Designing a minibinder against the relaxosome protein MobC

The target is the plasmid mobilization protein MobC from Hyphomicrobiales: MTTRSPRRMMVQVRASPEEHARWQAKAEAAGMRLSGLVRQALDEARPPRRRSRPPVDPALLRQLALIGNNLNQLARWANRDRGGTDAVAVVARLIEIDRELSTLRAAVEASHAD

The starting binder has 68 residues: SSEEELKRLFENILRLLKEALEAIKDLESPVYKKGKEILRSDIAFIEELINGVDTGSPLVAPFFPGAQ

Predicted complex (target, then binder):
Amino acid sequence: MTTRSPRRMMVQVRASPEEHARWQAKAEAAGMRLSGLVRQALDEARPPRRRSRPPVDPALLRQLALIGNNLNQLARWANRDRGGTDAVAVVARLIEIDRELSTLRAAVEASHAD
Amino acid sequence: SSEEELKRLFENILRLLKEALEAIKDLESPVYKKGKEILRSDIAFIEELINGVDTGSPLVAPFFPGAQ
Repeated sequence: MTTRSPRRMMVQVRASPEEHARWQAKAEAAGMRLSGLVRQALDEARPPRRRSRPPVDPALLRQLALIGNNLNQLARWANRDRGGTDAVAVVARLIEIDRELSTLRAAVEASHAD
Repeated sequence: SSEEELKRLFENILRLLKEALEAIKDLESPVYKKGKEILRSDIAFIEELINGVDTGSPLVAPFFPGAQ
């Protein structure tokens, strides 16, 4: 596992004379060949397409908003009434909300798998 | 933006889940233990989704039409 893969592929980039001079000077200042500088720059580059996303699915936004509304109602109820029997009702409501979140999770995972 | 709105919704759900967990944290009957397990699992899921939005993870791709 110590052997490097041979470099058998060519990458070509057209450059203006000014760009080439600038890049060559950078490589020389770093004590490397231009090809080495280019290789290092590509290895360090972040993918430009990481931030390119379509709009969020409105149906999923609506589902999340409904879950949020249910949780908000639960929080208001819990703040007003913290007795023992009422606390059982709190947990029953949480089980309902958990079922909604599990449905969302399953939909997310099914879509991702395909 | 839609991405900011999605993240804001996730963060609101996370806050409310944590508030619910705090409200029942000192209750120890089997019903409350189940409730706490549910809350911790849902908190972890929502935290993973928030991180996925920030990092562009495939996990959140289904929330964006045209993913695939």

The site on MobC is a largely hydrophobic helical surface, including Leu61, Leu64, Leu71, Val91, Leu94 and Val108, plus a loop from Arg53 to Asp57. The binder meets it with two helices and a C-terminal loop. All structures here are computed, and every binding verdict comes from a prediction about the interface, with nothing measured. Each candidate makes one replacement in the template, meaning the best design so far.

1. Isoleucine goes in place of Leu59, a binder loop residue that grazes target Val108. Predicted affinity matches the template, which stays. Ile59 rests against Val108, but contacts elsewhere are both gained and lost, so the changes may cancel.

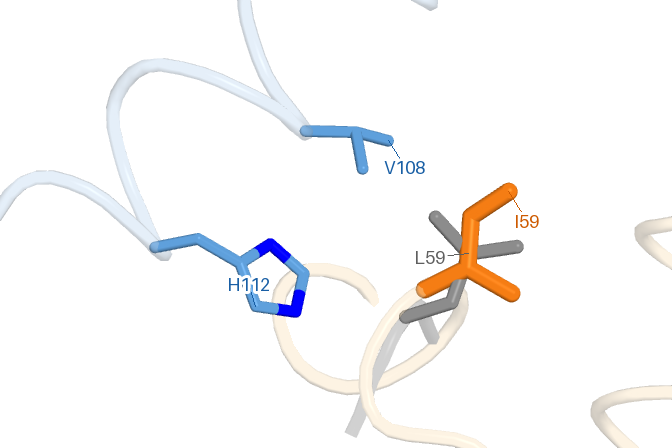
Isoleucine (orange) in place of binder Leu59 (gray), with target Val108 and His112 (blue). Dashes in these pictures mark polar contacts in a single prediction; the text follows the consensus of the predictions, so the two can differ.

2. Arginine goes in place of Ile13 in binder helix 1, which sits against target Leu64, Ile67 and Leu71. The predicted call is reduced binding. No reliable pose emerges, but burying a charge in this hydrophobic patch is probably costly.

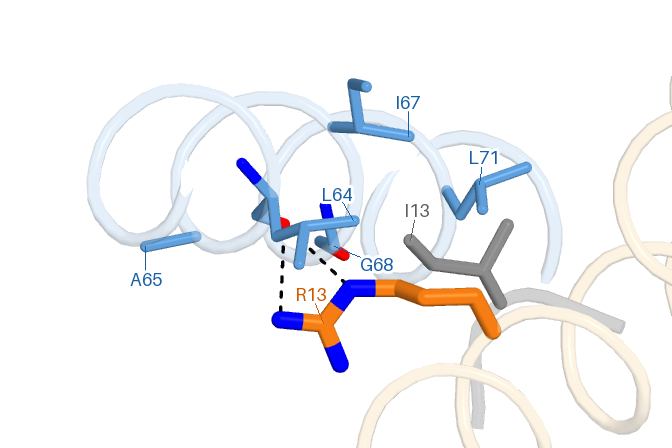
Arginine in place of binder Ile13, with target Leu64, Ile67 and Leu71.

3. Isoleucine goes in place of Ser2, where the start of binder helix 1 meets target Pro55 and Val56. The prediction suggests a less potent binder than the template. Its placement is uncertain; a larger, branched side chain may crowd the target loop.

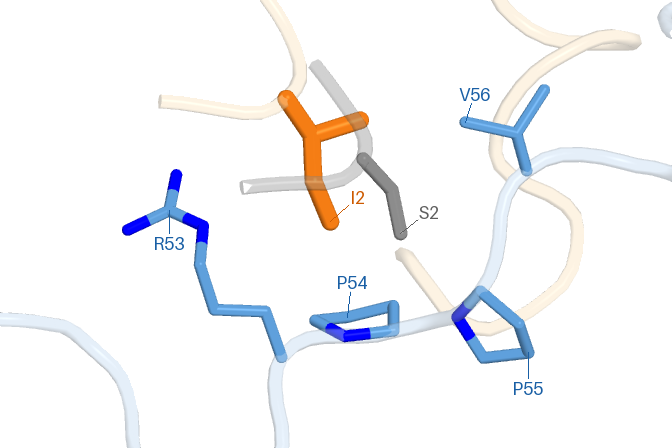
Isoleucine in place of binder Ser2, with target Pro55 and Val56.

4. Serine goes in place of Ala23 in binder helix 1, which only brushes target Arg82. Computed affinity decreases. There is no dependable pose, and so faint an original contact does not explain the loss.

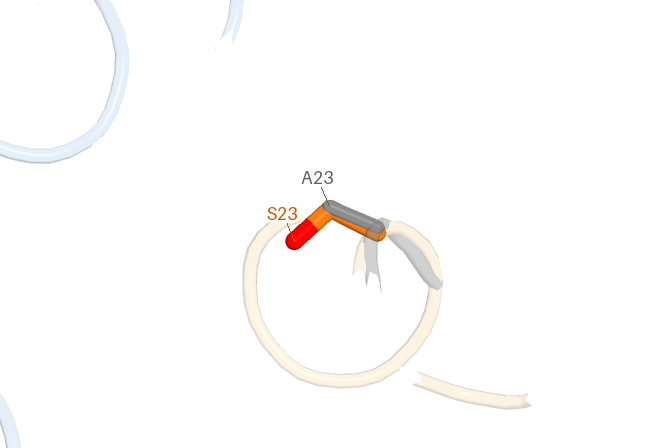
Serine in place of binder Ala23, overlaid on the template's pose.

5. Alanine goes in place of Phe64, a binder loop residue lying across target Arg53, Pro54 and Val56. The prediction is weaker binding. The new contacts are unresolved, but a methyl group presumably cannot cover the surface that the ring does.

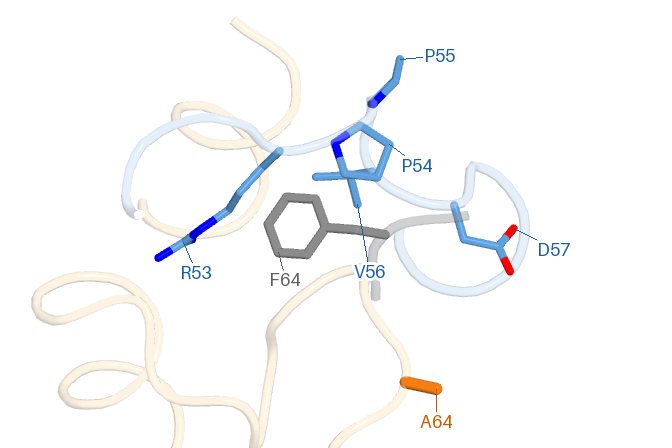
Alanine in place of binder Phe64, overlaid on the template's pose by target Arg53, Pro54 and Val56.

6. Arginine goes in place of the same binder Phe64, removing the ring from target Arg53, Pro54 and Val56. This candidate is expected to bind less potently, and its pose is unsettled. Length apparently cannot substitute for a hydrophobic ring, and Arg53 may also repel the added charge.

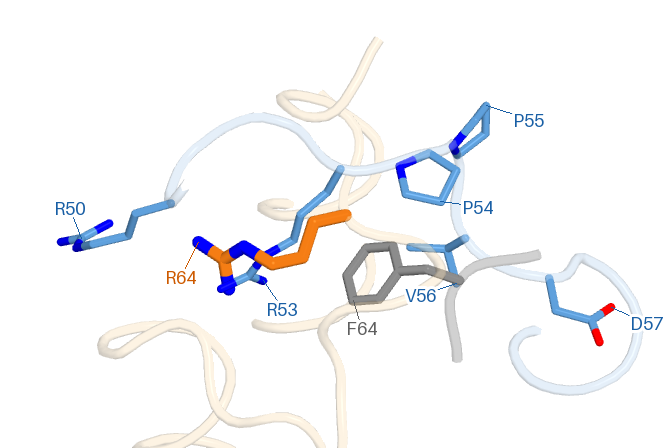
Arginine in place of binder Phe64, overlaid on the template's pose by target Arg50, Arg53 and Val56.

7. Glutamine goes in place of Ser57 in the binder loop, in glancing contact with target Arg53. Modelled affinity falls below the template's. With no trustworthy pose, the contacts leave the cause open.

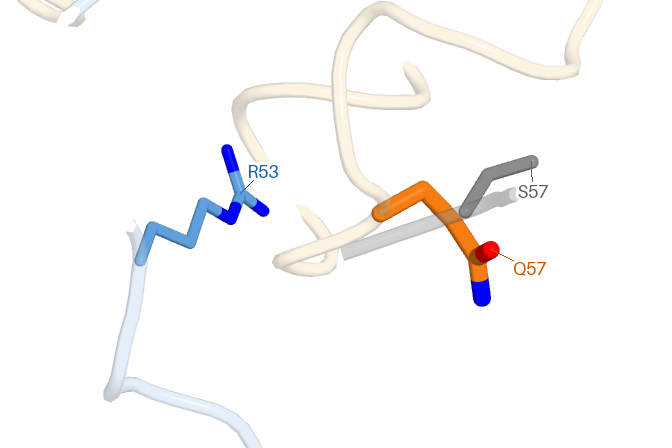
Glutamine in place of binder Ser57, overlaid on the template's pose by target Arg53.

8. Valine goes in place of Glu3 in binder helix 1, which leans on target Arg53 and forms a salt bridge with it. The predicted call is reduced binding. The geometry is uncertain, but valine cannot pair with a charge, so the missing bridge is the likely cause.

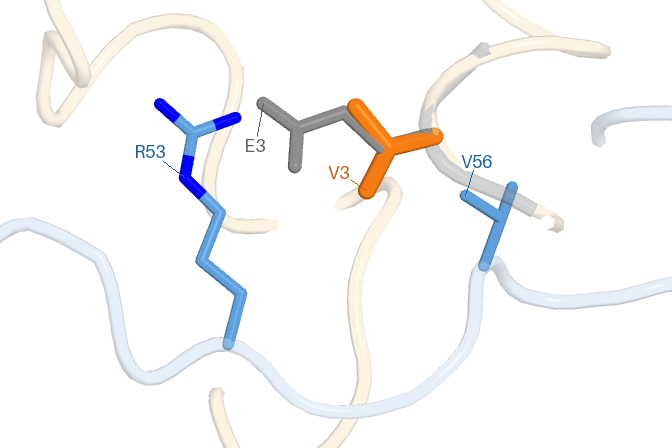
Valine in place of binder Glu3, overlaid on the template's pose by target Arg53 and Val56.

9. Aspartate goes in place of Gly56, a binder loop residue just within reach of target Arg53. By prediction, this makes the binder less potent, with no clear pose. An acid near arginine looks attractive, but the loop may need glycine's backbone freedom.

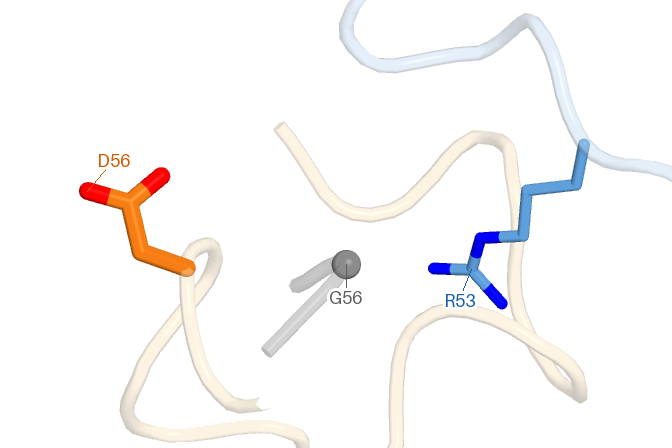
Aspartate in place of binder Gly56, overlaid on the template's pose by target Arg53.

10. Histidine goes in place of Leu39 in binder helix 2, which presses against target Leu94. Predicted affinity decreases. The candidate cannot be placed reliably; a polar ring is probably a poorer partner for that leucine.

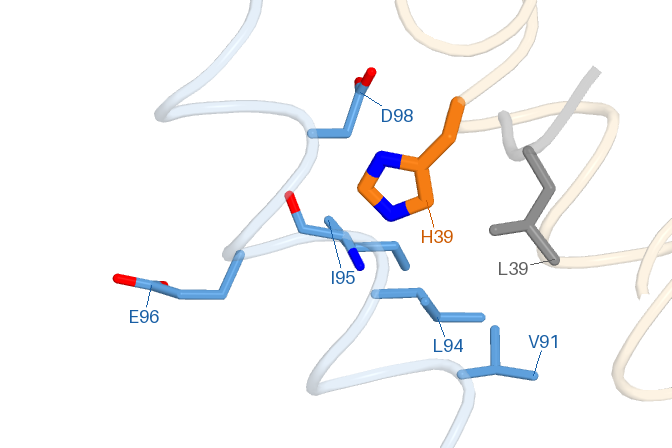
Histidine in place of binder Leu39, overlaid on the template's pose by target Val91, Leu94 and Ile95.

11. Tyrosine goes in place of Phe45 in binder helix 2, which lies against target Arg105. The predicted call is essentially no change, so the template keeps phenylalanine. Tyr45 holds the same contact, suggesting that the ring does the work and the hydroxyl adds little.

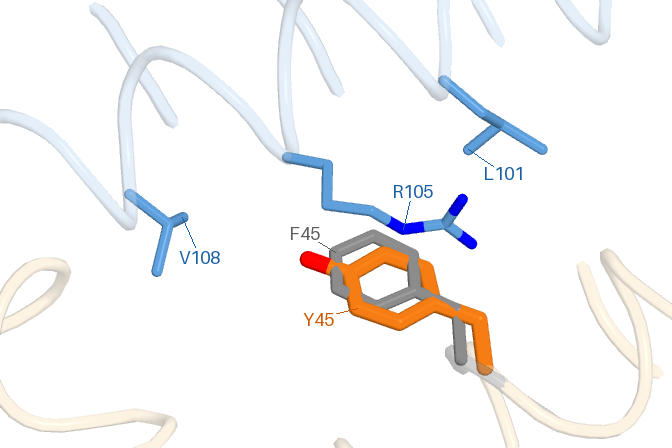
Tyrosine in place of binder Phe45, with target Leu101, Arg105 and Val108.

12. Glutamine goes in place of Leu9 in binder helix 1, which touches target Leu61 and Leu64. The binder is predicted to be far more potent, and this candidate becomes the template. Gln9 sits against target Leu64 and Ala65. Elsewhere, binder Ser2 gains a hydrogen bond to the backbone of target Val56, and binder Ala23 reaches target Ala78 and Asn79, while binder Phe63 leaves Leu64. The benefit may come from helix 1 seating better at both ends.

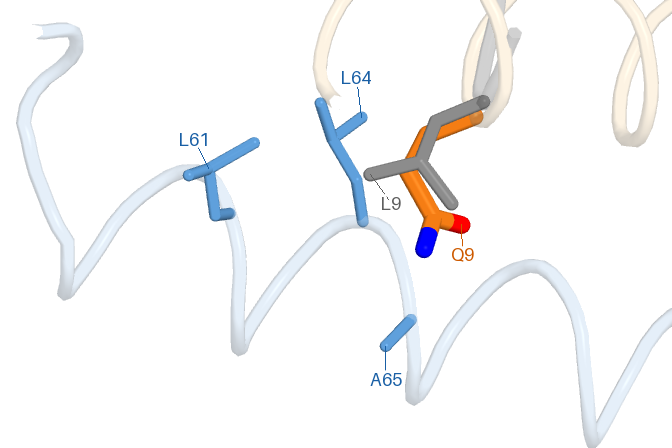
Glutamine in place of binder Leu9, with target Leu61, Leu64 and Ala65.

13. Arginine goes in place of binder Ser2, which now touches target Val56 and hydrogen-bonds to its backbone. Computed affinity drops sharply, and no convincing pose remains. Together with the isoleucine result, this suggests that the spot suits a small side chain with a hydroxyl.

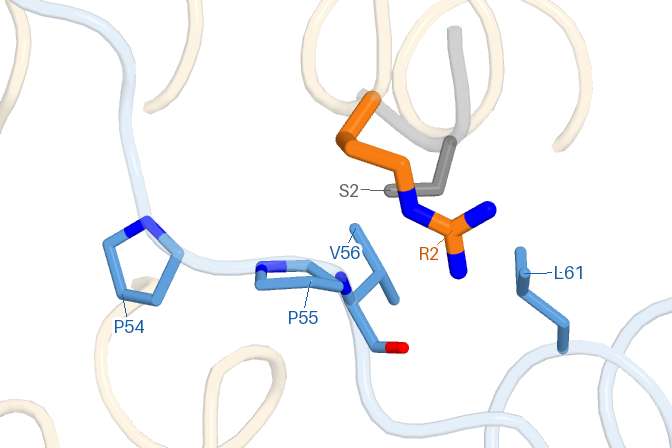
Arginine in place of binder Ser2, overlaid on the template's pose by target Pro55, Val56 and Leu61.

14. Asparagine goes in place of Leu16 in binder helix 1, which contacts target Gly68, Leu71 and Asn72. The predicted call is enhanced binding, and the replacement joins Gln9 in the template. Asn16 still touches Leu71 and Asn72 and adds a hydrogen bond to the latter, although binder Phe63 loses target Leu60. Giving the target's amide a polar partner plausibly explains the gain.

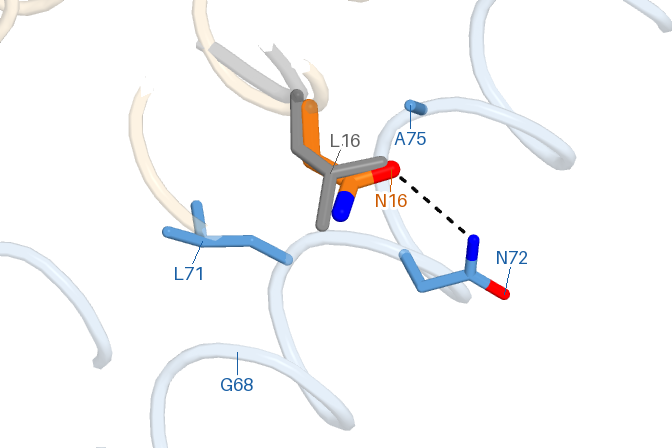
Asparagine in place of binder Leu16, with target Gly68, Leu71 and Asn72.

15. Leucine goes in place of Val53 in binder helix 2, whose contact with target Arg53 is a backbone hydrogen bond. The candidate is expected to be about equally potent, and the template stays. Leu53 makes no persistent target contact, so that bond may contribute little.

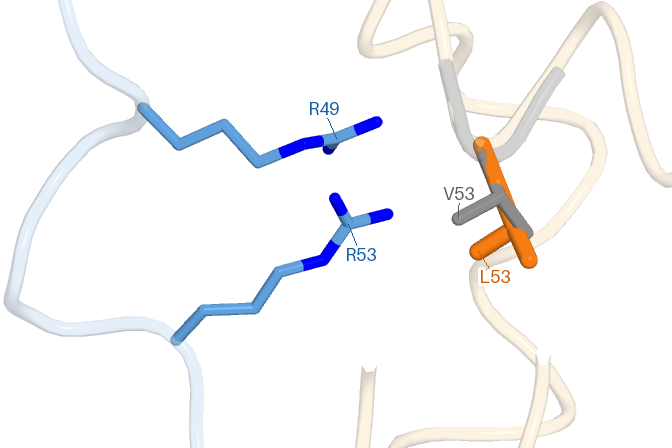
Leucine in place of binder Val53, with target Arg49 and Arg53.

16. Threonine goes in place of binder Phe64, still resting on target Arg53, Pro54 and Val56. Predicted affinity falls far below the template's, with the pose undetermined. Alanine, arginine and threonine all lose here, which points to a need for the broad aromatic face.

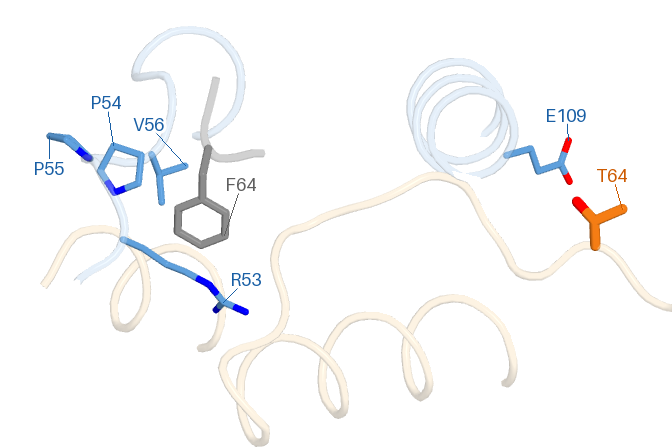
Threonine in place of binder Phe64, overlaid on the template's pose by target Arg53, Pro54 and Val56.

17. Isoleucine goes in place of Ala20 in binder helix 1, which touches target Ala75 in the current template. The prediction is stronger binding, and the replacement is carried forward. Ile20 keeps Ala75 and also reaches target Leu74, probably filling hydrophobic space that alanine leaves empty.

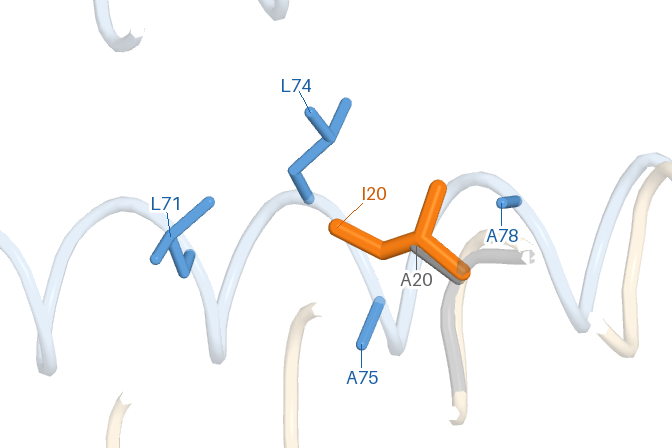
Isoleucine in place of binder Ala20, with target Leu74 and Ala75.

18. Leucine goes in place of Phe63 in the binder loop, which touches target Leu104 and shares a backbone-to-backbone hydrogen bond with target Asp57. Modelled potency is about equal, so phenylalanine stays. Leu63 gives up both contacts and settles against target Leu60, which may compensate.

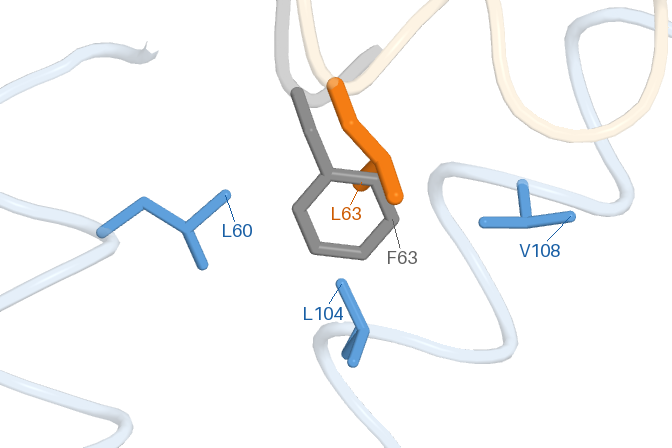
Leucine in place of binder Phe63, with target Leu60, Leu104 and Val108.

19. Asparagine goes in place of Gly35 in binder helix 2, which skims target Val91 and Leu94. Predicted affinity decreases steeply. No firm pose is available, but the helices may approach too closely here to admit a polar side chain.

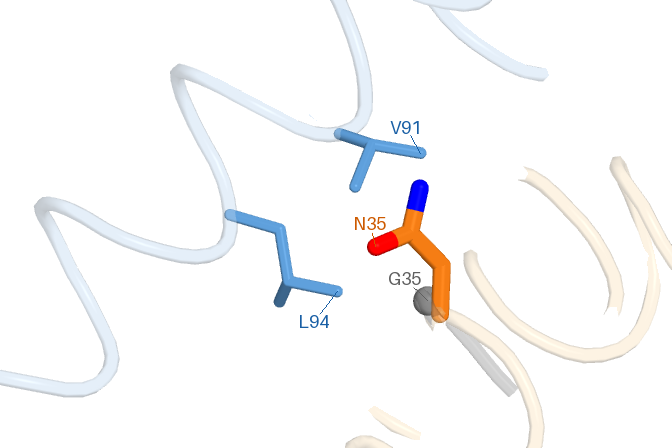
Asparagine in place of binder Gly35, overlaid on the template's pose by target Val91 and Leu94.

The best design combines Gln9, Asn16 and Ile20, has a confidently modelled interface, and is predicted to bind far better than the start: SSEEELKRQFENILRNLKEILEAIKDLESPVYKKGKEILRSDIAFIEELINGVDTGSPLVAPFFPGAQ

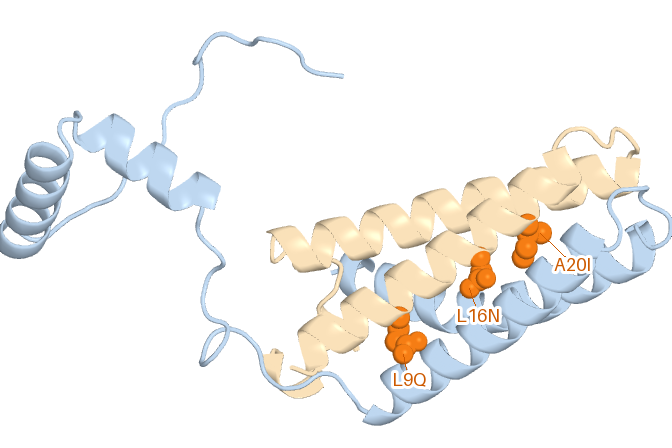
The final complex, with the target pale blue, the binder pale orange and the side chains of binder Gln9, Asn16 and Ile20 as orange spheres.

Against MobC, the predictions favor mixed chemistry along binder helix 1: hydrophobic Ile13 against target Leu64, Ile67 and Leu71, Ile20 against target Leu74 and Ala75, glutamine at position 9, and Asn16 to hydrogen-bond with target Asn72. The target loop is best served by the binder's small Ser2, acidic Glu3 and aromatic Phe64. On binder helix 2, they favor glycine at 35 and leucine at 39, and either phenylalanine or tyrosine serves at 45.

Conservative hydrophobic replacements at binder positions 53, 59 and 63 are predicted to change little. The predictions argue against a charge at 13, a polar ring at 39, added bulk at 2 or 35, and losing the acid at 3 or the ring at 64. They also favor keeping binder Ala23, Gly56 and Ser57, so a light contact does not mean that a position is free to change.